The nanobody covers a mostly helical surface of a Mortierellaceae protein annotated as Up-regulated during septation protein 1 domain-containing protein. Two stretches far apart in sequence form the site, mixing charged side chains with hydrophobic ones. Every structure and binding effect here is a computed prediction, not a measurement.

Target sequence, possibly a single domain: MSLMQHYLMHPDALDAETDVTMQVMISQAAVDSKGFEVQVPQTVERIKRHHATLNSRIDALTARLSIETKIRDAAQSLLKLHANNKKLARQSSDHLEAANQKVDQVATELWKLSQLAADFQRTLLQHTSGVLALGVVRLEEQGRRERETHAIQLQKARVGRDVEEQL

Starting nanobody: EVQLLESGGGLVQPGGSLRLSCAASGRNISDFPLAWFRQAPGKERELVSEISVVNPAKYADSVKGRFTISRDNSKNTLYLQMNSLKPEDTAVYYCNAMRNPRSGLLNYWGQGTLVTVSS

This is the structural model for those sequences.
């Protein structure tokens, strides 16, 4: 069972102020999120779109690299098979060189797009972590204000009872 | 550092056409997502069209079928072909390039070119 599943299955652990593990995780996340850039919604949508487009192309290039590698391997086997025929060996060598160039082209593009996708993923994660850190601060402030209001109401009720008892 | 310079704006009648250009210097535009934004008087800047490092391009609903974004990597230039122009297309048009290095997200903007669609 993952830590996420543990806290979702045991709501009391989320409410326990003495849960040292949760307190440590919140503190570590706050420190790690300090200084992350938060992006406006339009920019987030642009980043998500570009990231999704890159990943779709990366998936296609990964599949293509597998196919081109098999074509290169087949060309290499044919070169071995035609070793005793000078004309066919030259044709097979030319085909192998073309196949190697195709593999190199696809692999180079795949590397480039993977680096770009990783950069967009980093920005999205930093944004999300920053927003959630701000959300935690907001919820903690709301809770503080609610406890303060409740304490004021309890004091008013106590003063009212004290006045009635003196009568 | 990327520098962007828009051109091709002007006054045109409704139904007319204009082609905007955005010349880039400093870096090759083939490595960046690129976009056209516009800002009409009294309105917020809005995305008009965007082209990723890879296809396809995206268009705002209000310009689909009328505008075409393209790039020419040999000239390091982004284009916006605007056809069937309407008065509501009147705005300052801005070129945008987005870079995402490890130091953080960077947006580069040109100074804009004015398009006025009026009778």
């Amino acid at each position: 069972m993952s830590l996420m599943q543990h806290y979702l299955m045991h709501p009391d652990a989320l409410d326990a102020e003495t849960d040292v593990t949760m307190q440590v995780m919140i503190s570590q996340a706050a420190v790690d999120s300090k200084g992350f850039e938060v992006q406006v919604p339009q920019t987030v949508e642009r980043i998500k779109r570009h990231h999704a487009t890159l990943n779709s192309r990366i998936d296609a290039l990964t599949a293509r690299l597998s196919i081109e590698t098999k074509i290169r391997d087949a060309a290499q086997s044919l070169l071995k098979l035609h070793a005793n025929n000078k004309k066919l060996a030259r044709q097979s060598s030319d085909h192998l060189e073309a196949a190697n160039q195709k593999v190199d082209q696809v692999a180079t593009e795949l590397w480039k797009l993977s680096q770009l996708a990783a950069d967009f993923q980093r920005t999205l994660l930093q944004h999300t972590s920053g927003v959630l850190a701000l959300g935690v601060v907001r919820l903690e402030e709301q809770g503080r204000r609610e406890r303060e209001t409740h304490a004021i109401q309890l004091q008013k009720a106590r003063v009212g009872r004290d006045v009635e008892e003196q009568l | 550092e990327v520098q962007l310079l828009e051109s091709g704006g002007g006054l045109v009648q409704p139904g007319g056409s204009l082609r905007l250009s955005c010349a880039a210097s400093g870096r090759n535009i083939s490595d960046f997502p690129l976009a056209w934004f516009r800002q009409a008087p009294g309105k917020e800047r809005e995305l008009v069209s965007e082209i990723s490092v890879v296809n396809p391009a995206k268009y705002a609903d209000s310009v689909k079928g009328r505008f075409t974004i393209s790039r020419d990597n040999s000239k390091n230039t982004l284009y916006l072909q605007m056809n069937s122009l309407k008065p509501e297309d009147t705005a300052v048009y801005y070129c945008n390039a987005m870079r995402n290095p490890r130091s953080g997200l960077l947006n580069y903007w040109g100074q804009g070119t004015l398009v006025t669609v009026s009778s």

Numbering runs sequentially along each chain, not by an antibody scheme. Each mutant is built on and compared with the template, the best design up to that point. Replacements are always in the binder.

## Mutant 1

Glu50→Pro and Ile51→Thr in CDR2, with Met98→Leu in CDR3, greatly reduce predicted binding. No reliable pose emerges. In the template, Glu50 forms salt bridges with target Arg46 and Arg49 and hydrogen-bonds to target His50. Met98 rests against target Arg46, while Ile51 is peripheral. Proline removes the charge and may distort the strand, a plausible cause that is not isolated here.

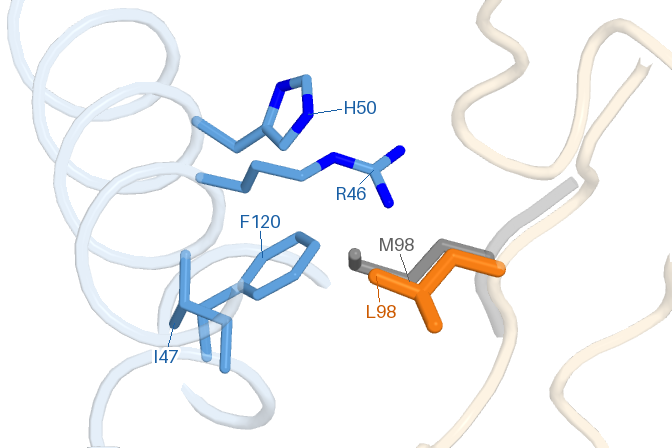
Met98→Leu overlaid on the template pose near target Arg46, Ile47, His50 and Phe120, with the old side chain gray, the new orange and the target blue. Here and below, any dashes link polar atoms that lie close in one sampled model; the text follows the consensus of the predictions, so the two can differ.

## Mutant 2

Ser52→His and Val53→Thr in CDR2, plus Pro101→Gln in CDR3, give a large predicted loss. The model cannot place the binder confidently. Ser52 normally hydrogen-bonds to target His50, Val53 lies against target Leu116, and the Pro101 backbone bonds to target Arg122. Histidine may crowd its site, and threonine brings a hydroxyl to a greasy contact.

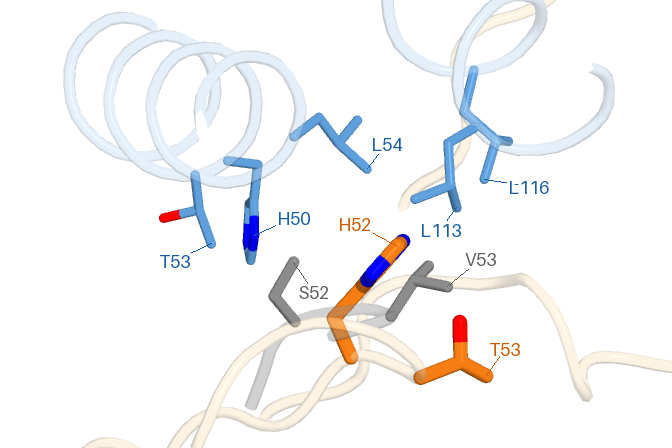
Ser52→His and Val53→Thr near target His50, Thr53, Leu54, Leu113 and Leu116.

## Mutant 3

With Lys58→Tyr in CDR2 and Pro101→Thr in CDR3, predicted binding is improved. Tyrosine, like lysine, lies against target Arg49, and threonine keeps the backbone hydrogen bond to target Arg122. Since the partners stay the same, the benefit may come from removing a positive charge beside an arginine. Both replacements enter the template.

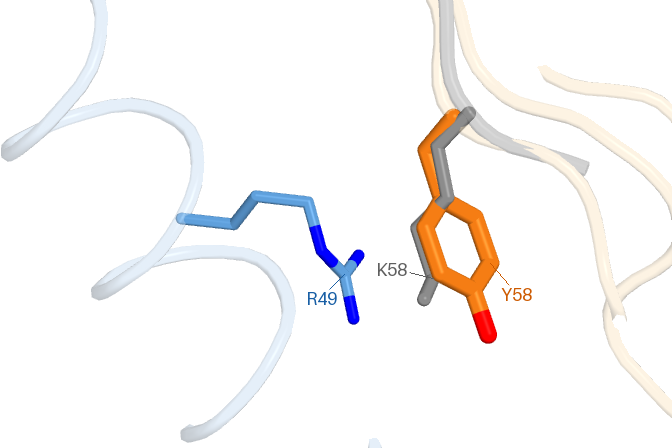
Lys58→Tyr beside target Arg49.

## Mutant 4

Tyr58→Pro in CDR2 and Thr101→Val in CDR3 leave predicted binding essentially unchanged. Proline gives up target Arg49, while valine retains the backbone bond to target Arg122. Binder Ser52 and Asn100 each lose a hydrogen bond, but the CDR3 backbone gains bonds to target Thr123 and Gln126, perhaps compensating. The template stays.

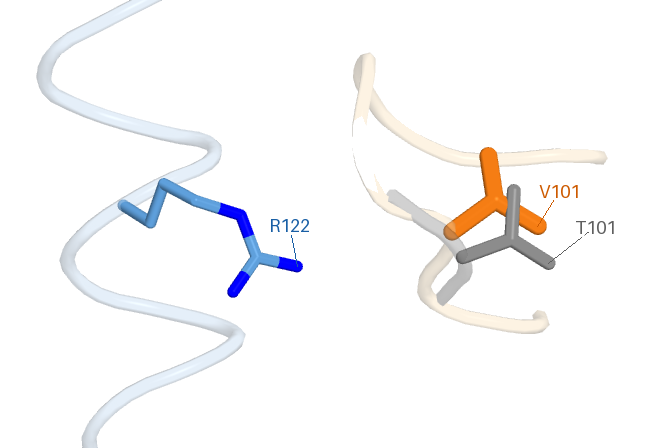
Thr101→Val beside target Arg122.

## Mutant 5

Combining Val53→Leu and Tyr58→Arg in CDR2 with Asn96→Ala in CDR3 makes a far poorer predicted binder. With no trustworthy pose, only the old contacts offer clues. Leucine may fit target Leu116 less well than valine, arginine returns positive charge beside target Arg49, and alanine cannot make asparagine's hydrogen bond to target Arg46.

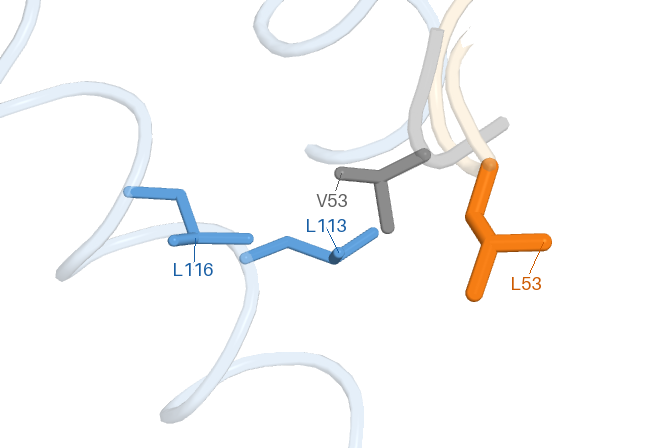
Val53→Leu overlaid on the template pose near target Leu113 and Leu116.

## Mutant 6

Val53→Ile, Val54→His and Asn55→Leu, all in CDR2, are expected to reduce affinity. Ile53 leaves target Leu116. His54 trades valine's contacts with target Thr53 and Leu113 for Leu54 and Leu116, and hydrogen-bonds to target Arg57. Leu55, replacing a peripheral asparagine, reaches target Arg49, His50 and Thr53. Meanwhile, binder Asp31 loses its salt bridge to target Lys112 and binder Pro33 leaves target Phe120, suggesting that the bulkier loop shifts its neighbors.

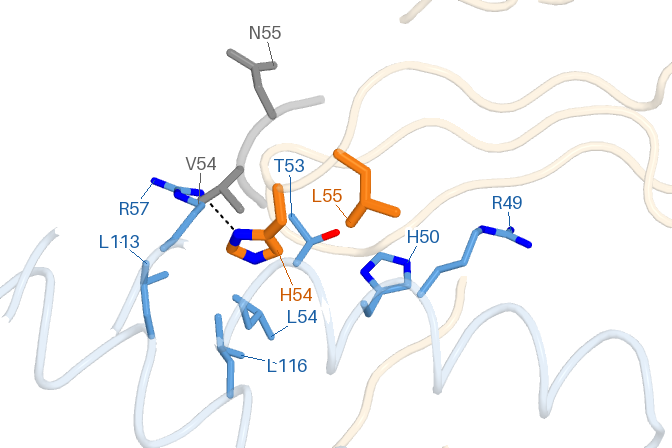
Val54→His and Asn55→Leu among target Arg49, His50, Thr53, Leu54, Arg57, Leu113 and Leu116.

## Mutant 7

A predicted loss follows Val54→Asn in CDR2 and Gly104→Arg in CDR3. Asparagine hydrogen-bonds to target Arg57, and arginine forms a salt bridge with target Glu37, which glycine only grazes. However, valine's packing with target Thr53, Arg57 and Leu113 disappears, as does the binder's Ser52 hydrogen bond. Exposed polar bonds compete with water and probably fail to repay the lost hydrophobic contact.

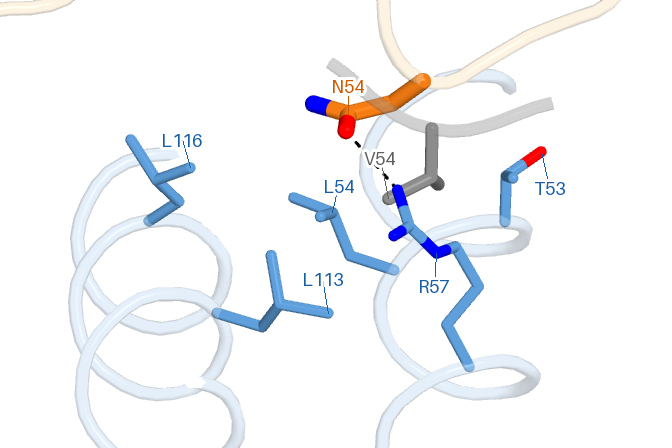
Val54→Asn near target Thr53, Leu54, Arg57, Leu113 and Leu116.

## Mutant 8

The CDR3 pair Asn96→Val and Arg102→Asn is expected to be a weaker binder. Valine drops the hydrogen bond to target Arg46. Position 102 exchanges a faint contact with target Arg122 for a backbone bond to target Gln126, and binder Met98 gains target Ile47 and His50. These additions may not offset losing a polar partner for the arginine.

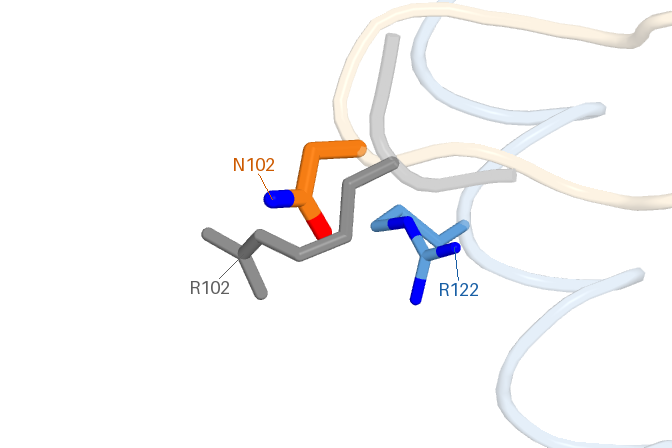
Arg102→Asn near target Arg122.

## Mutant 9

For Glu50→His, Pro56→Leu and Tyr58→Gln in CDR2, predicted binding falls sharply. No dependable complex results. Histidine cannot reproduce glutamate's salt bridges to target Arg46 and Arg49, and glutamine removes the ring beside the latter. Pro56 only brushes target Thr53, so its share is unclear.

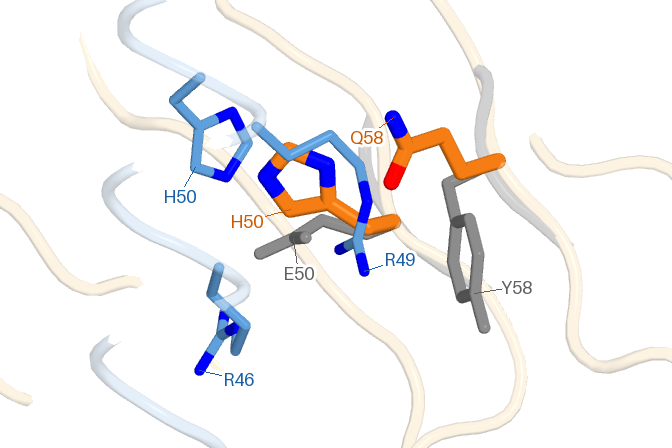
Glu50→His and Tyr58→Gln overlaid on the template pose near target Arg46, Arg49 and His50.

## Mutant 10

Val53→Met in CDR2 with Thr101→Glu in CDR3 yields a poorer predicted binder. Methionine hardly reaches target Leu116, suggesting that compact valine fits better, and binder Ser52 loses its hydrogen bond. Glutamate keeps the backbone bond to target Arg122 but adds no salt bridge.

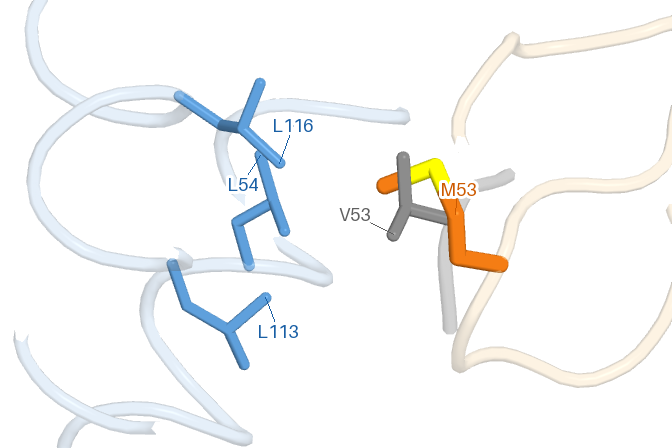
Val53→Met near target Leu54, Leu113 and Leu116.

## Mutant 11

Asp31→Trp and Pro33→Leu in CDR1, with Pro56→Val in CDR2, are expected to enhance affinity. Tryptophan trades the salt bridge to target Lys112 for packing against that lysine and target Leu113. Leu33 keeps target His50 and exchanges Phe120 for Arg46, while Val56 settles onto target Thr53. The added nonpolar contact apparently outweighs hydrogen bonds lost by binder Ser52 and Asn100. This becomes the template.

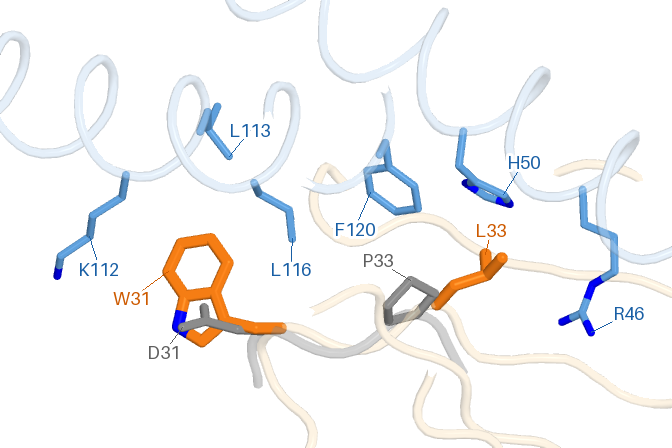
Asp31→Trp and Pro33→Leu among target Arg46, His50, Lys112, Leu113, Leu116 and Phe120.

## Mutant 12

Glu50→His, Ile51→Val and Val56→His in CDR2 bring a large predicted loss. The binding orientation is uncertain. Ile51 has no lasting target contact, so likelier causes are removing the acid that engages target Arg46 and Arg49, or placing a polar ring against target Thr53.

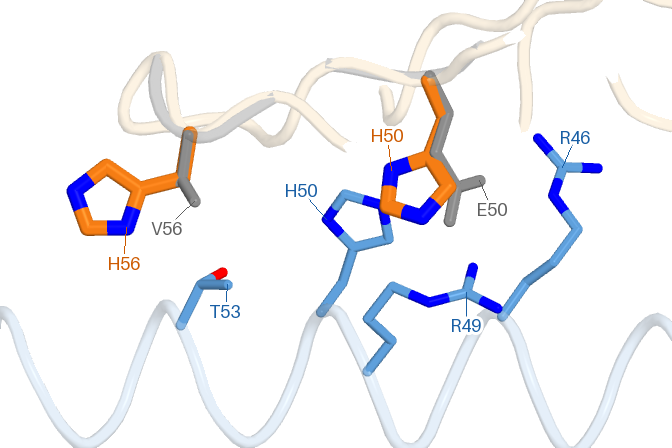
Glu50→His and Val56→His overlaid on the template pose near target Arg46, Arg49, His50 and Thr53.

## Mutant 13

With Glu50→Ile and Val54→Leu in CDR2 and Arg102→Ser in CDR3, the nanobody is expected to be a much weaker binder. It finds no convincing pose. Serine removes a like charge near target Arg122, but isoleucine cannot form glutamate's salt bridges, and leucine may overfill valine's place among target Thr53, Arg57 and Leu113.

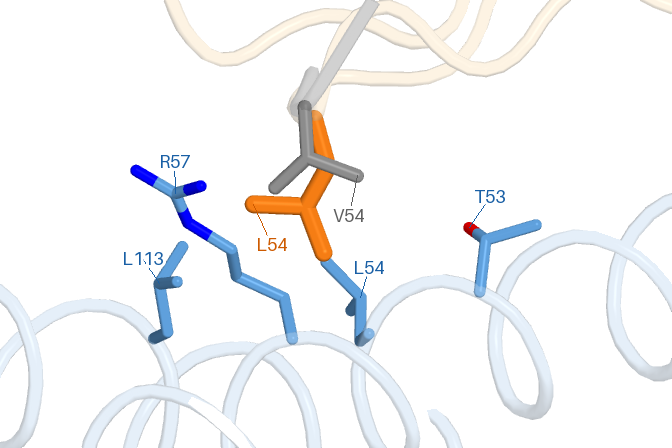
Val54→Leu overlaid on the template pose near target Thr53, Leu54, Arg57 and Leu113.

## Mutant 14

Ser52→Lys in CDR2 and Arg102→Ser in CDR3 strongly reduce predicted binding. The modelled placement is unreliable. Ser52 sits against target His50, where lysine would bring bulk and positive charge close to target Arg49. That seems the likelier problem, although losing the binder's arginine beside target Arg122 could contribute.

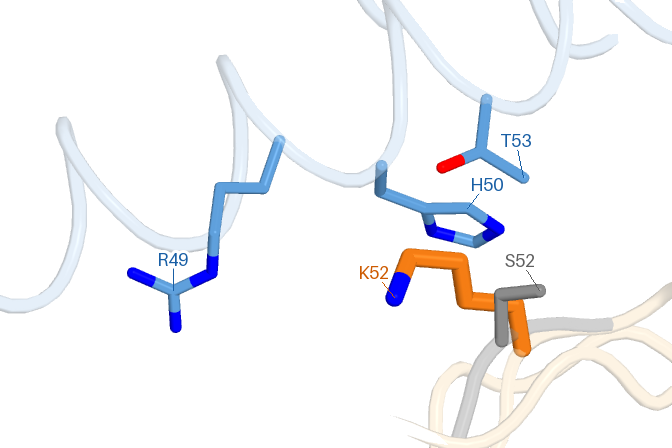
Ser52→Lys near target Arg49, His50 and Thr53.

## Mutant 15

Predicted binding is reduced by Leu33→Ile in CDR1 with Gly104→Gln and Leu105→Tyr in CDR3. Isoleucine keeps target His50 but swaps Arg46 for Phe120. Gln104, like glycine, finds no lasting partner, while Tyr105 firms up a faint contact with target Thr43. Binder Phe37, Ser52 and Val54 all lose some packing, which suggests a looser overall fit.

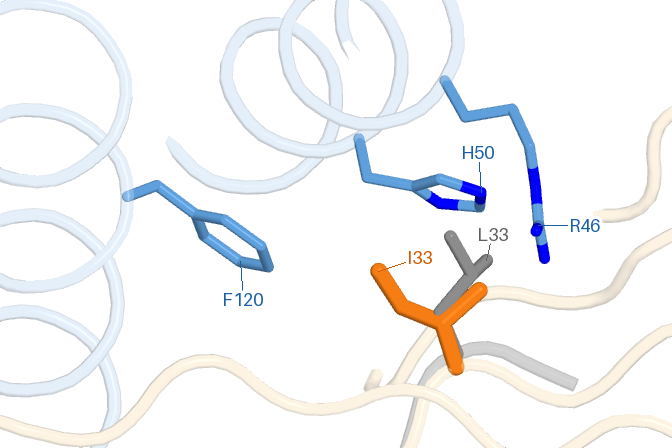
Leu33→Ile near target Arg46, His50 and Phe120.

## Mutant 16

Leu33→Ala in CDR1, Tyr58→Trp in CDR2 and Thr101→Gln in CDR3 leave predicted binding about the same. Alanine retains target His50 but not Arg46, tryptophan takes over tyrosine's contact with target Arg49, and position 101 remains marginal. Binder Arg102 also moves away from target Arg122, possibly offsetting lost packing. The template is kept.

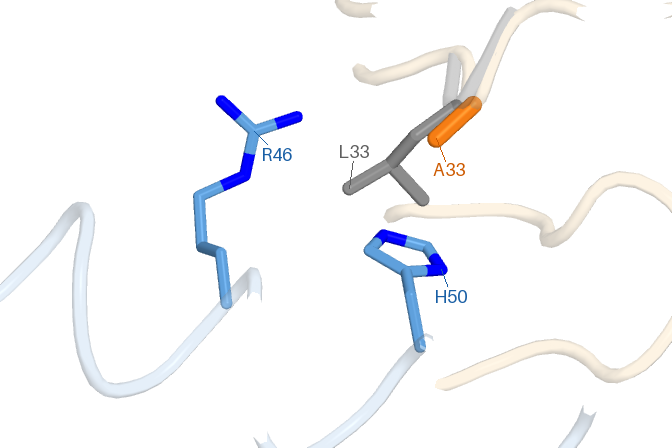
Leu33→Ala near target Arg46 and His50.

## Mutant 17

Asn100→Ser, Ser103→Tyr and Gly104→Ser in CDR3 produce a predicted gain. Ser100 preserves asparagine's packing with target Asp119 and Phe120 and its hydrogen bond to target Thr123. Positions 103 and 104, previously without steady contacts, only skim target Arg122. The benefit may lie in how the loop sits: binder Arg99 reaches target Leu116, and the binder's Thr101 and Arg102 backbones bond to target Arg122, with the like-charge encounter gone. All three replacements are kept.

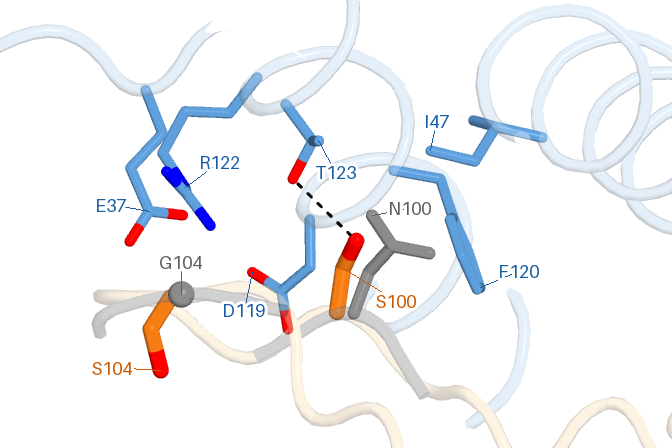
Asn100→Ser and Gly104→Ser near target Glu37, Ile47, Asp119, Phe120, Arg122 and Thr123.

## What the target wants

Mutant 17, which also carries the replacements of mutants 3 and 11, is the best design. It has a confidently modelled interface and is a far better predicted binder than the start.

Final sequence: EVQLLESGGGLVQPGGSLRLSCAASGRNISWFLLAWFRQAPGKERELVSEISVVNVAYYADSVKGRFTISRDNSKNTLYLQMNSLKPEDTAVYYCNAMRSTRYSLLNYWGQGTLVTVSS

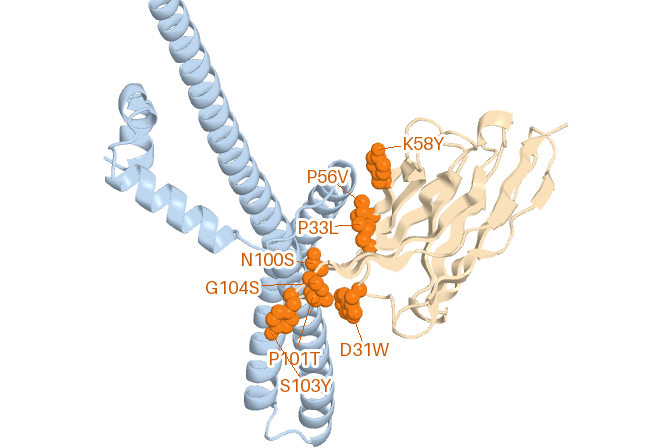
The final complex, with the target pale blue, the binder pale orange and side chains that differ from the start as orange spheres.

Replacements always come in groups, so individual preferences are inferences. The predictions favor an acid at binder position 50, paired with target Arg46 and Arg49: every mutant without Glu50 shows a large predicted loss. Around it they favor Asn96 as a hydrogen-bond partner for target Arg46, a small residue at 52 and an uncharged one, such as tyrosine, at 58.

For nonpolar contact, they favor compact valines at binder positions 53, 54 and 56, covering target Leu116, Leu113 and Thr53, and Trp31 over target Lys112 and Leu113. Binder position 33 covers target His50 with leucine, though alanine appears tolerable. In CDR3, they favor a small polar residue at 100 and a backbone placed to hydrogen-bond with target Arg122.

The predictions argue against bulk at binder position 52, larger or polar replacements at 53 and 54, and extra positive charge near target Arg49.